The target is NusG, a bacterial protein that regulates transcription termination and antitermination. The site combines a helical stretch carrying Glu102, Glu103, Pro106 and Leu107 with neighboring strands and loops that present Val8, Phe62 and Tyr65.

Target sequence: MSEAKWYVVHTYSGYENKVKVDIEKTIENRHLEDQILEVRVPLQEVAELKNGALKQVQKKMFPGYVLLNMVMNDDTWYVVRNTRGVTGFVGPGSKPVPLTEEEMLPLGIKKEEIQVDFAEGDTVVVTGGAWKDTVGVITALNVQKQTATINVELFGRETPVEISFAEIKQM

Starting binder, a nanobody: DVQLQASGGGSVQAGGSLRLSCVASQNIFEGAALGWYRQVPGSQRERVALIGSVIIMYAGSVEGRFTISRDNAKNSIYLQMNNLKPEDSAVYYCRAYKGRAYWGQGTQVTVSS

This is the structural model for those sequences.
């Protein structure tokens, strides 16, 4: 029995969301929910500081590509290949090849987990992002999200902000 | 420890070309997800191009102008940058991911109008 794996299809630029919607409709109409599990347009989150608040915005990571978590067989291949705007599966010789584990991280399918010895009460410095060079004390940790909450001074007030483990270090 | 050495940066006028190279001190590129990233001071590091076993992908801002390639025998990856624009000015970093991330020290690209 084949298991679902992650595949990449190429689309015409600007067709990514239409392809996603059309495949999702076809999944529903043909009852393929157990075989085509997810259709994803690759996005990255970019943190922006707007009006004194940290805001996450989404940007297309790679235009012209759509990611699919699917069982590969003749029926699922045909559905995907025949969707308007799809030009083909990514892979050598036009053969669909599933993504490697190493490729899943930069595409946002898997998150990098950072092993840390941080604890509440530790003093840390922010090494990147909107809060770079800020020093603060950890008030909470979220290992699942890979973030720490630190208090920073904003407009004369102590304000909790959530910072990725990758952007802090102990002092 | 594995070191990545990026080179090939420099100053060029708009419309010009540069070729970046990144060499690893050990053979880690086979089976790795490899890429070029760039950063303007005060901004987050931006993904520019990726090359892996399956994928070759480009950011929309560089599609059609930049080409990523690799030579596993030389432990090297390259970024050919054509038709450069002032907004391409940044420090460019190579990255290899194989079990963990390895980063190069960066090479400066400056494009004048």

Residues are numbered sequentially along each chain, without an antibody numbering scheme. All structures and binding effects here are inferred by computation, not observed.

In round 1, isoleucine in place of the binder's Gly52 produces much looser predicted binding than the starting design. This CDR2 glycine only grazes target Glu103, and the variant finds no reliable pose. A rigid, branched side chain may suit this loop poorly as it stands.

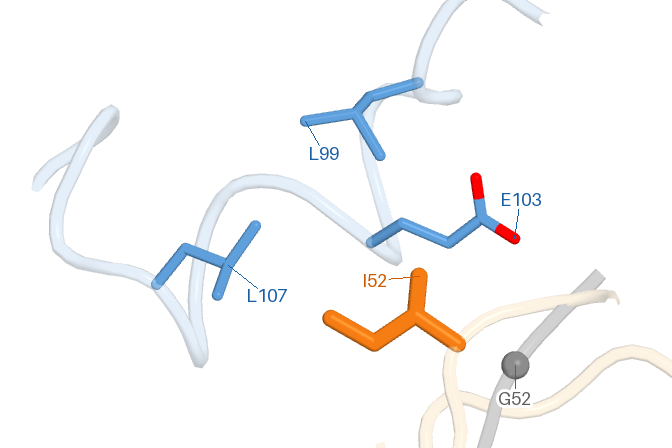
Isoleucine in place of Gly52 near target Leu99, Glu103 and Leu107, with the old side chain gray, the new one orange and target residues blue. Each close-up shows one of several predicted models, with close polar atoms joined by dashes; the description keeps to bonds found in a majority of the models.

With phenylalanine in place of Met57 in round 2, predicted affinity falls sharply. The CDR2 methionine nestles among target Val8, Phe62, Tyr65 and Leu107, while the variant cannot be placed with confidence. This hydrophobic patch probably accommodates a flexible chain better than a stiff ring.

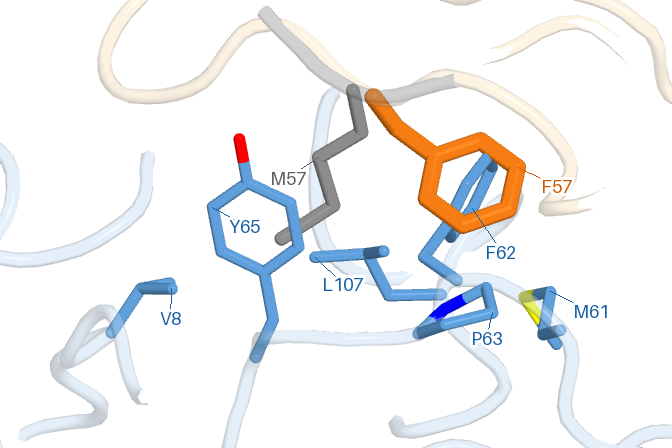
Phenylalanine in place of Met57, overlaid on the earlier pose, with target Val8, Phe62, Tyr65 and Leu107.

Round 3 puts glycine in place of Leu50 and asparagine in place of Gly99, which greatly reduces predicted affinity. Leu50 in CDR2 rests against target Phe62 and Pro106, and the backbone of Gly99 in CDR3 hydrogen-bonds to target Glu102. No dependable pose remains. Lost hydrophobic cover or a disturbed CDR3 backbone could each be responsible.

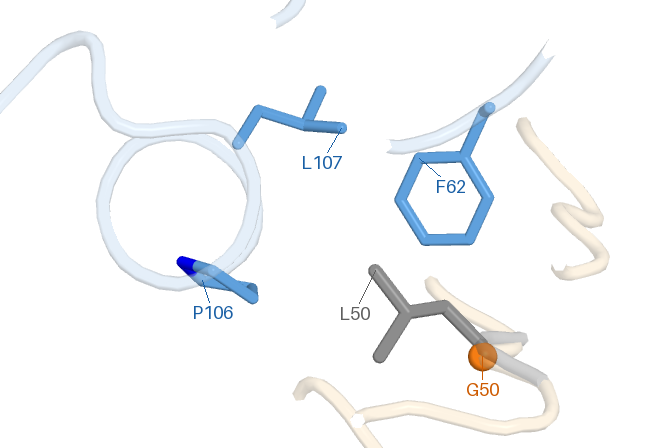
Glycine in place of Leu50, overlaid on the earlier pose, with target Phe62, Pro106 and Leu107.

With glutamate in place of both Val54 and Ile56 in round 4, modelled binding weakens greatly. Binder Val54 lies against target Val97, Leu99 and Glu103, whereas Ile56 just brushes Tyr65. The variant's pose is uncertain, plausibly because the pair brings negative charge to a partly hydrophobic, already acidic surface.

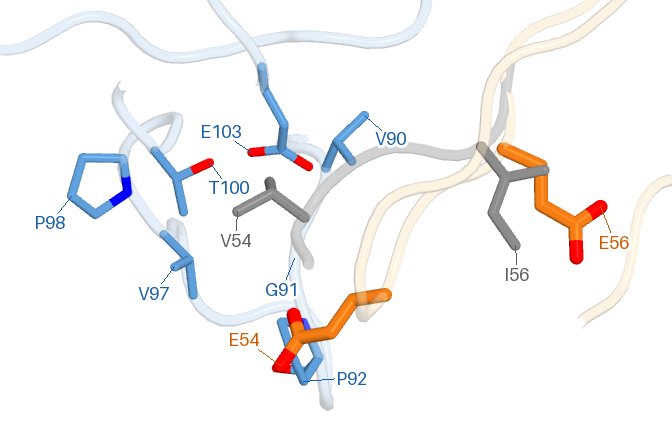
Glutamate in place of Val54 and Ile56, overlaid on the earlier pose, with target Val90, Val97 and Glu103.

In round 5, glutamate in place of Ile55 produces far looser predicted binding than the working design, still the starting sequence. The isoleucine contacts target Leu107 and Glu103, and its backbone hydrogen-bonds to the latter. No convincing complex forms, probably because a carboxylate here is both partly buried and close to another acid.

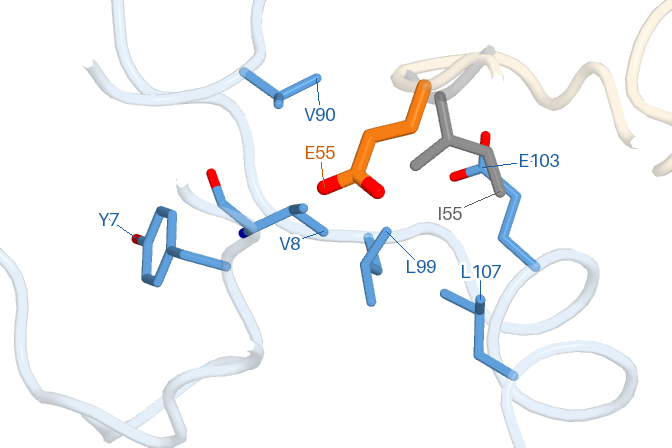
Glutamate in place of Ile55, overlaid on the earlier pose, with target Val8, Glu103 and Leu107.

With tyrosine in place of Leu50 in round 6, computed affinity falls steeply. The leucine's fit against target Phe62 and Pro106 gives way to an unresolved pose. Read alongside round 3, this suggests that the position prefers a medium-sized aliphatic side chain.

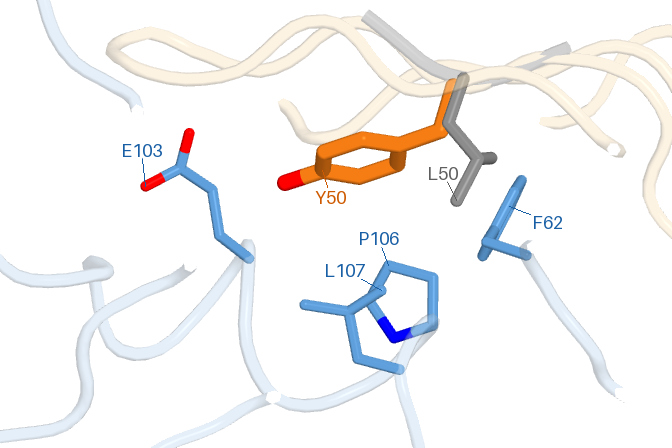
Tyrosine in place of Leu50, with target Phe62, Pro106 and Leu107.

Round 7 puts serine in place of Ala33 and valine in place of Ile55, greatly reducing predicted affinity. Ala33 in CDR1 sits against target Glu102 and Glu103, and Ile55 against Glu103 and Leu107. Both changes are chemically modest, yet no trustworthy pose emerges. The starting fit may be fragile, though neither change can be singled out.

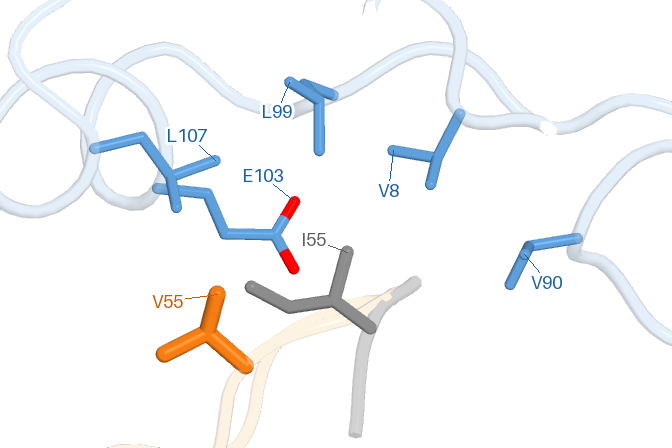
Valine in place of Ile55, with target Val90, Leu99, Glu103 and Leu107.

With leucine in place of Gly52 and tyrosine in place of Val54 in round 8, predicted binding improves greatly, and both changes enter the working design. Leu52 leans on target Glu103 and Leu107, where glycine offered almost nothing. Tyr54 keeps the valine's contact with target Val97 and exchanges Leu99 and Glu103 for Gly91 and Pro92, a loop surface suited to a flat ring.

The pose also shifts. Binder Ala33 and Ile55 lose hold of target Glu103, while in the framework Ser43 hydrogen-bonds to target Gln56, Glu46 meets target Val46, and the Arg47 backbone bonds to target Gln44. The credit belongs to the pair, but round 1 now looks less like a ban on bulk: leucine branches farther from the backbone than isoleucine, and the new pose may make room.

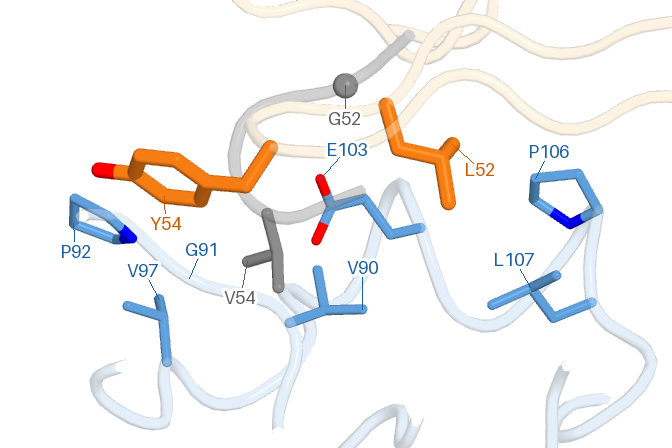
Tyrosine in place of Val54 and leucine in place of Gly52, with target Gly91, Pro92, Val97, Glu103 and Leu107.

In round 9, leucine in place of Tyr58 and lysine in place of Tyr97 produce looser predicted binding than the working design. Lys97 in CDR3 retains the tyrosine's contacts with target Glu102 and Leu105 and adds a salt bridge to Glu102. Leu58 in CDR2 skims target Phe62 and Pro63 but no longer Met61. The new charge pair apparently cannot offset the loss of one or both rings.

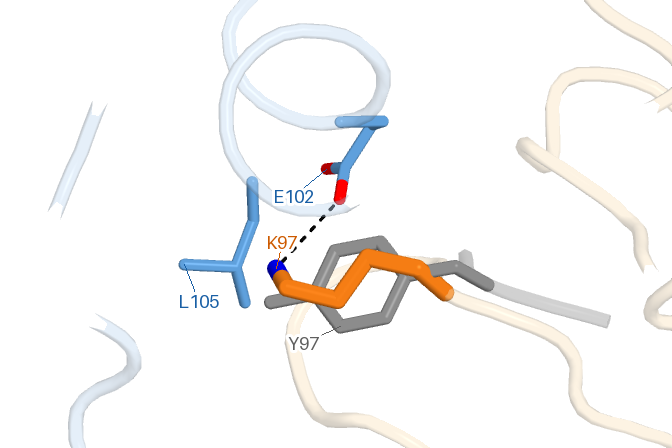
Lysine in place of Tyr97, with target Glu102 and Leu105.

With tryptophan in place of Tyr54 and leucine in place of Tyr58 in round 10, predicted affinity falls. Tryptophan covers the same target Gly91, Pro92 and Val97, so the larger ring finds no new partner. Leu58 again loses the faint touch on target Met61 and may be a liability shared with round 9, but it is never tried alone.

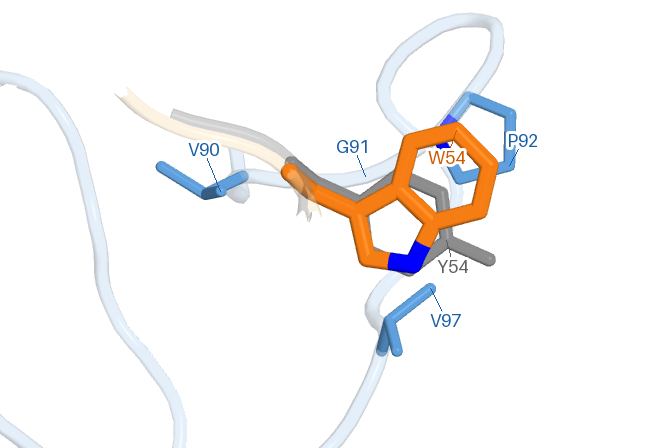
Tryptophan in place of Tyr54, with target Gly91, Pro92 and Val97.

Round 11 puts isoleucine in place of Arg95, which enhances predicted affinity and is carried forward. The CDR3 arginine's salt bridge to target Glu112 disappears, and isoleucine makes no lasting target contact. Instead, the backbone of binder Ala101 bonds to Glu112, Tyr97 reaches target Pro106 as Arg47 eases off it, and Ala33 regains target Glu103. The benefit seems indirect, perhaps from letting CDR3 settle closer.

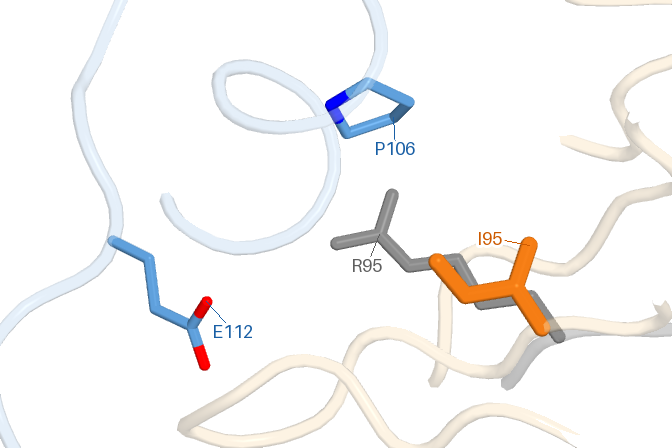
Isoleucine in place of Arg95, with target Pro106 and Glu112.

With asparagine in place of Tyr54 and serine in place of Tyr58 in round 12, modelled binding weakens. Asn54 still meets target Gly91 and Pro92 but falls short of Val97, and Ser58 drops the light contact with target Met61. Small polar residues probably cover these nonpolar surfaces less well, though their separate costs are unknown.

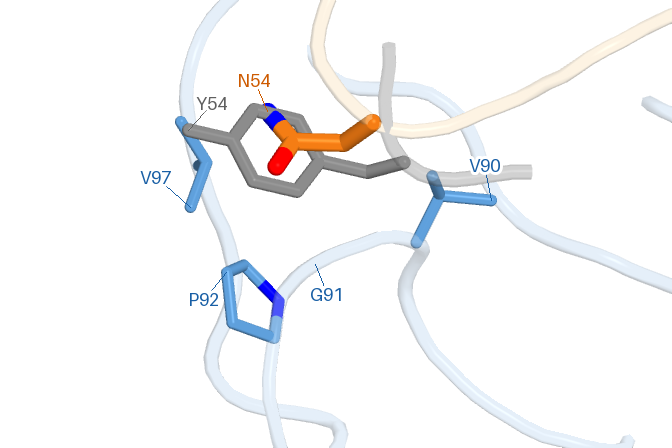
Asparagine in place of Tyr54, with target Gly91, Pro92 and Val97.

In round 13, leucine in place of Ala59 produces looser predicted binding than the working design. Both CDR2 residues merely brush target Gln44, Met61 and Phe62, with leucine trading Pro63 for Val46. Such faint contacts do not explain the decline.

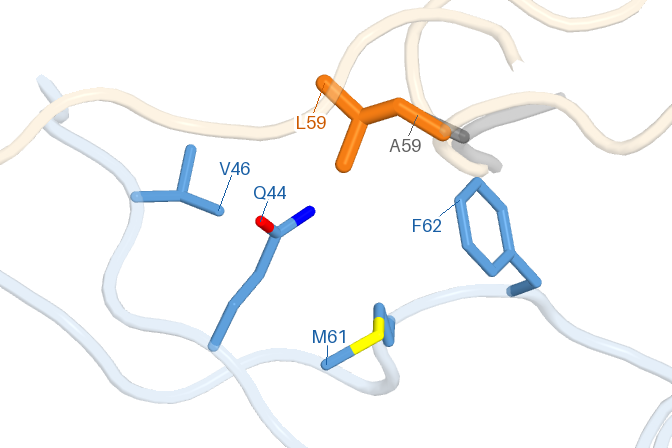
Leucine in place of Ala59, with target Gln44, Val46, Met61 and Phe62.

With lysine in place of Arg100 in round 14, predicted affinity stays about where it was, and the change is not kept. The CDR3 arginine hardly reaches target Glu112 and lysine has no persistent partner, so little seems to be at stake.

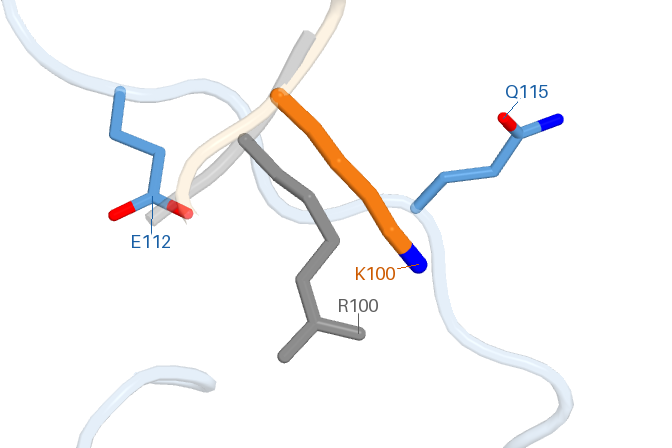
Lysine in place of Arg100, with target Glu112 and Gln115.

Round 15 puts arginine in place of Ser53 and valine in place of Ile55, enhancing predicted affinity, and both join the working design. Serine hydrogen-bonds to target Glu103 through side chain and backbone. Arginine keeps the backbone bond, forms a salt bridge with Glu103, lies along target Thr100 and bonds to the backbone of Pro98. Val55 touches target Tyr65 and Val90, as Ile55 does by this stage, a different setting from round 7.

Elsewhere, binder Arg45 pairs with target Glu167, Met57 contacts target Val8, and Leu50 takes over target Leu107 from Leu52. A long cation suits this acidic spot, making Arg53 the likelier contributor, although it is not isolated.

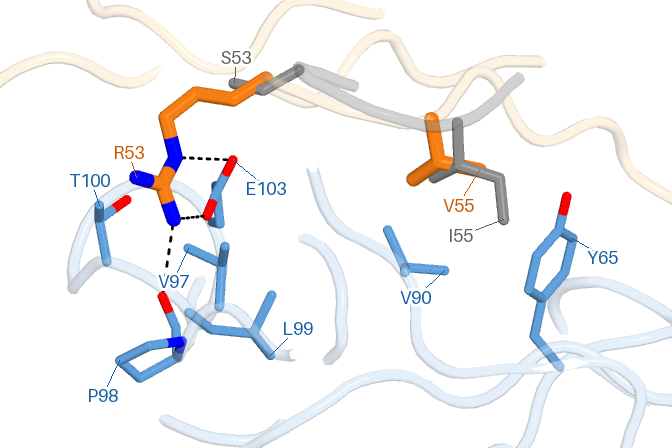
Arginine in place of Ser53 and valine in place of Ile55, with target Tyr65, Val90, Pro98, Thr100 and Glu103.

With leucine in place of Gly31 and proline in place of Arg100 in round 16, predicted binding holds roughly steady, and neither is kept. Gly31 in CDR1 grazes target Glu102, and Arg100 grazes Glu112 and Ala166, while their replacements make no stable contact. The salt bridge from binder Arg45 to target Glu167 also goes, at little apparent cost.

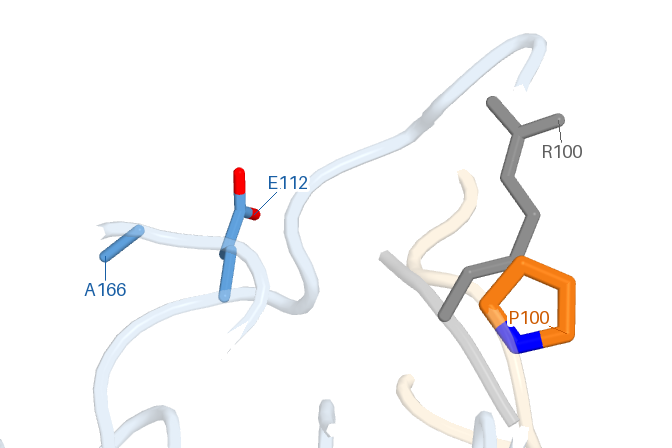
Proline in place of Arg100, with target Glu112 and Ala166.

The best design overall is that of round 15, carrying Leu52, Arg53, Tyr54, Val55 and Ile95. It has a confidently modelled interface and is predicted to bind far better than the start.

Final sequence: DVQLQASGGGSVQAGGSLRLSCVASQNIFEGAALGWYRQVPGSQRERVALILRYVIMYAGSVEGRFTISRDNAKNSIYLQMNNLKPEDSAVYYCIAYKGRAYWGQGTQVTVSS

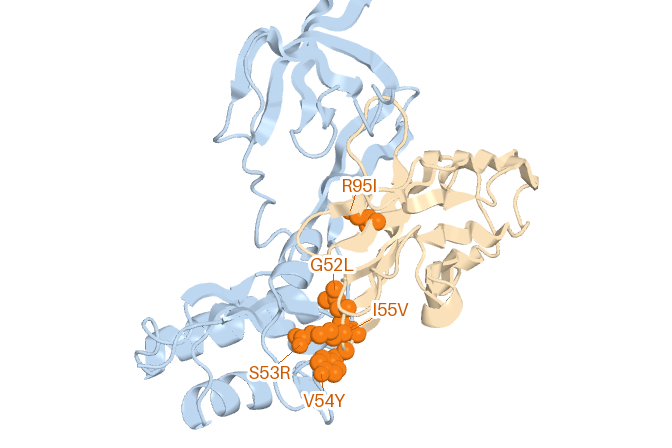
The whole final complex, with the target pale blue, the binder pale orange and side chains that differ from the start as orange spheres.

The predictions favor a binder whose CDR2 carries the interface. That means leucine at 50 against target Phe62, Pro106 and Leu107, flexible methionine at 57 among Val8, Phe62 and Tyr65, and a compact hydrophobic residue at 55. Leucine at 52 paired with tyrosine at 54 covers target Glu103 and the Gly91, Pro92 and Val97 surface, while arginine at 53 complements Glu103. Around this core, framework Arg47 holds target Gln44, Met61 and Phe62, and CDR3 contributes Tyr97 and backbone bonds to target Glu102 and Glu112. Isoleucine is preferred to arginine at 95, and position 100 appears tolerant.

The predictions disfavor acids across binder positions 54 to 56, aromatic rings at 50 or 57, leucine at 59 and, in the starting loop, isoleucine at 52. Tyr58 is best retained, since every variant lacking it fares worse, albeit always with another change. A salt bridge alone is a poor guide here: the predictions reward charge when it comes with close packing and hydrogen bonds.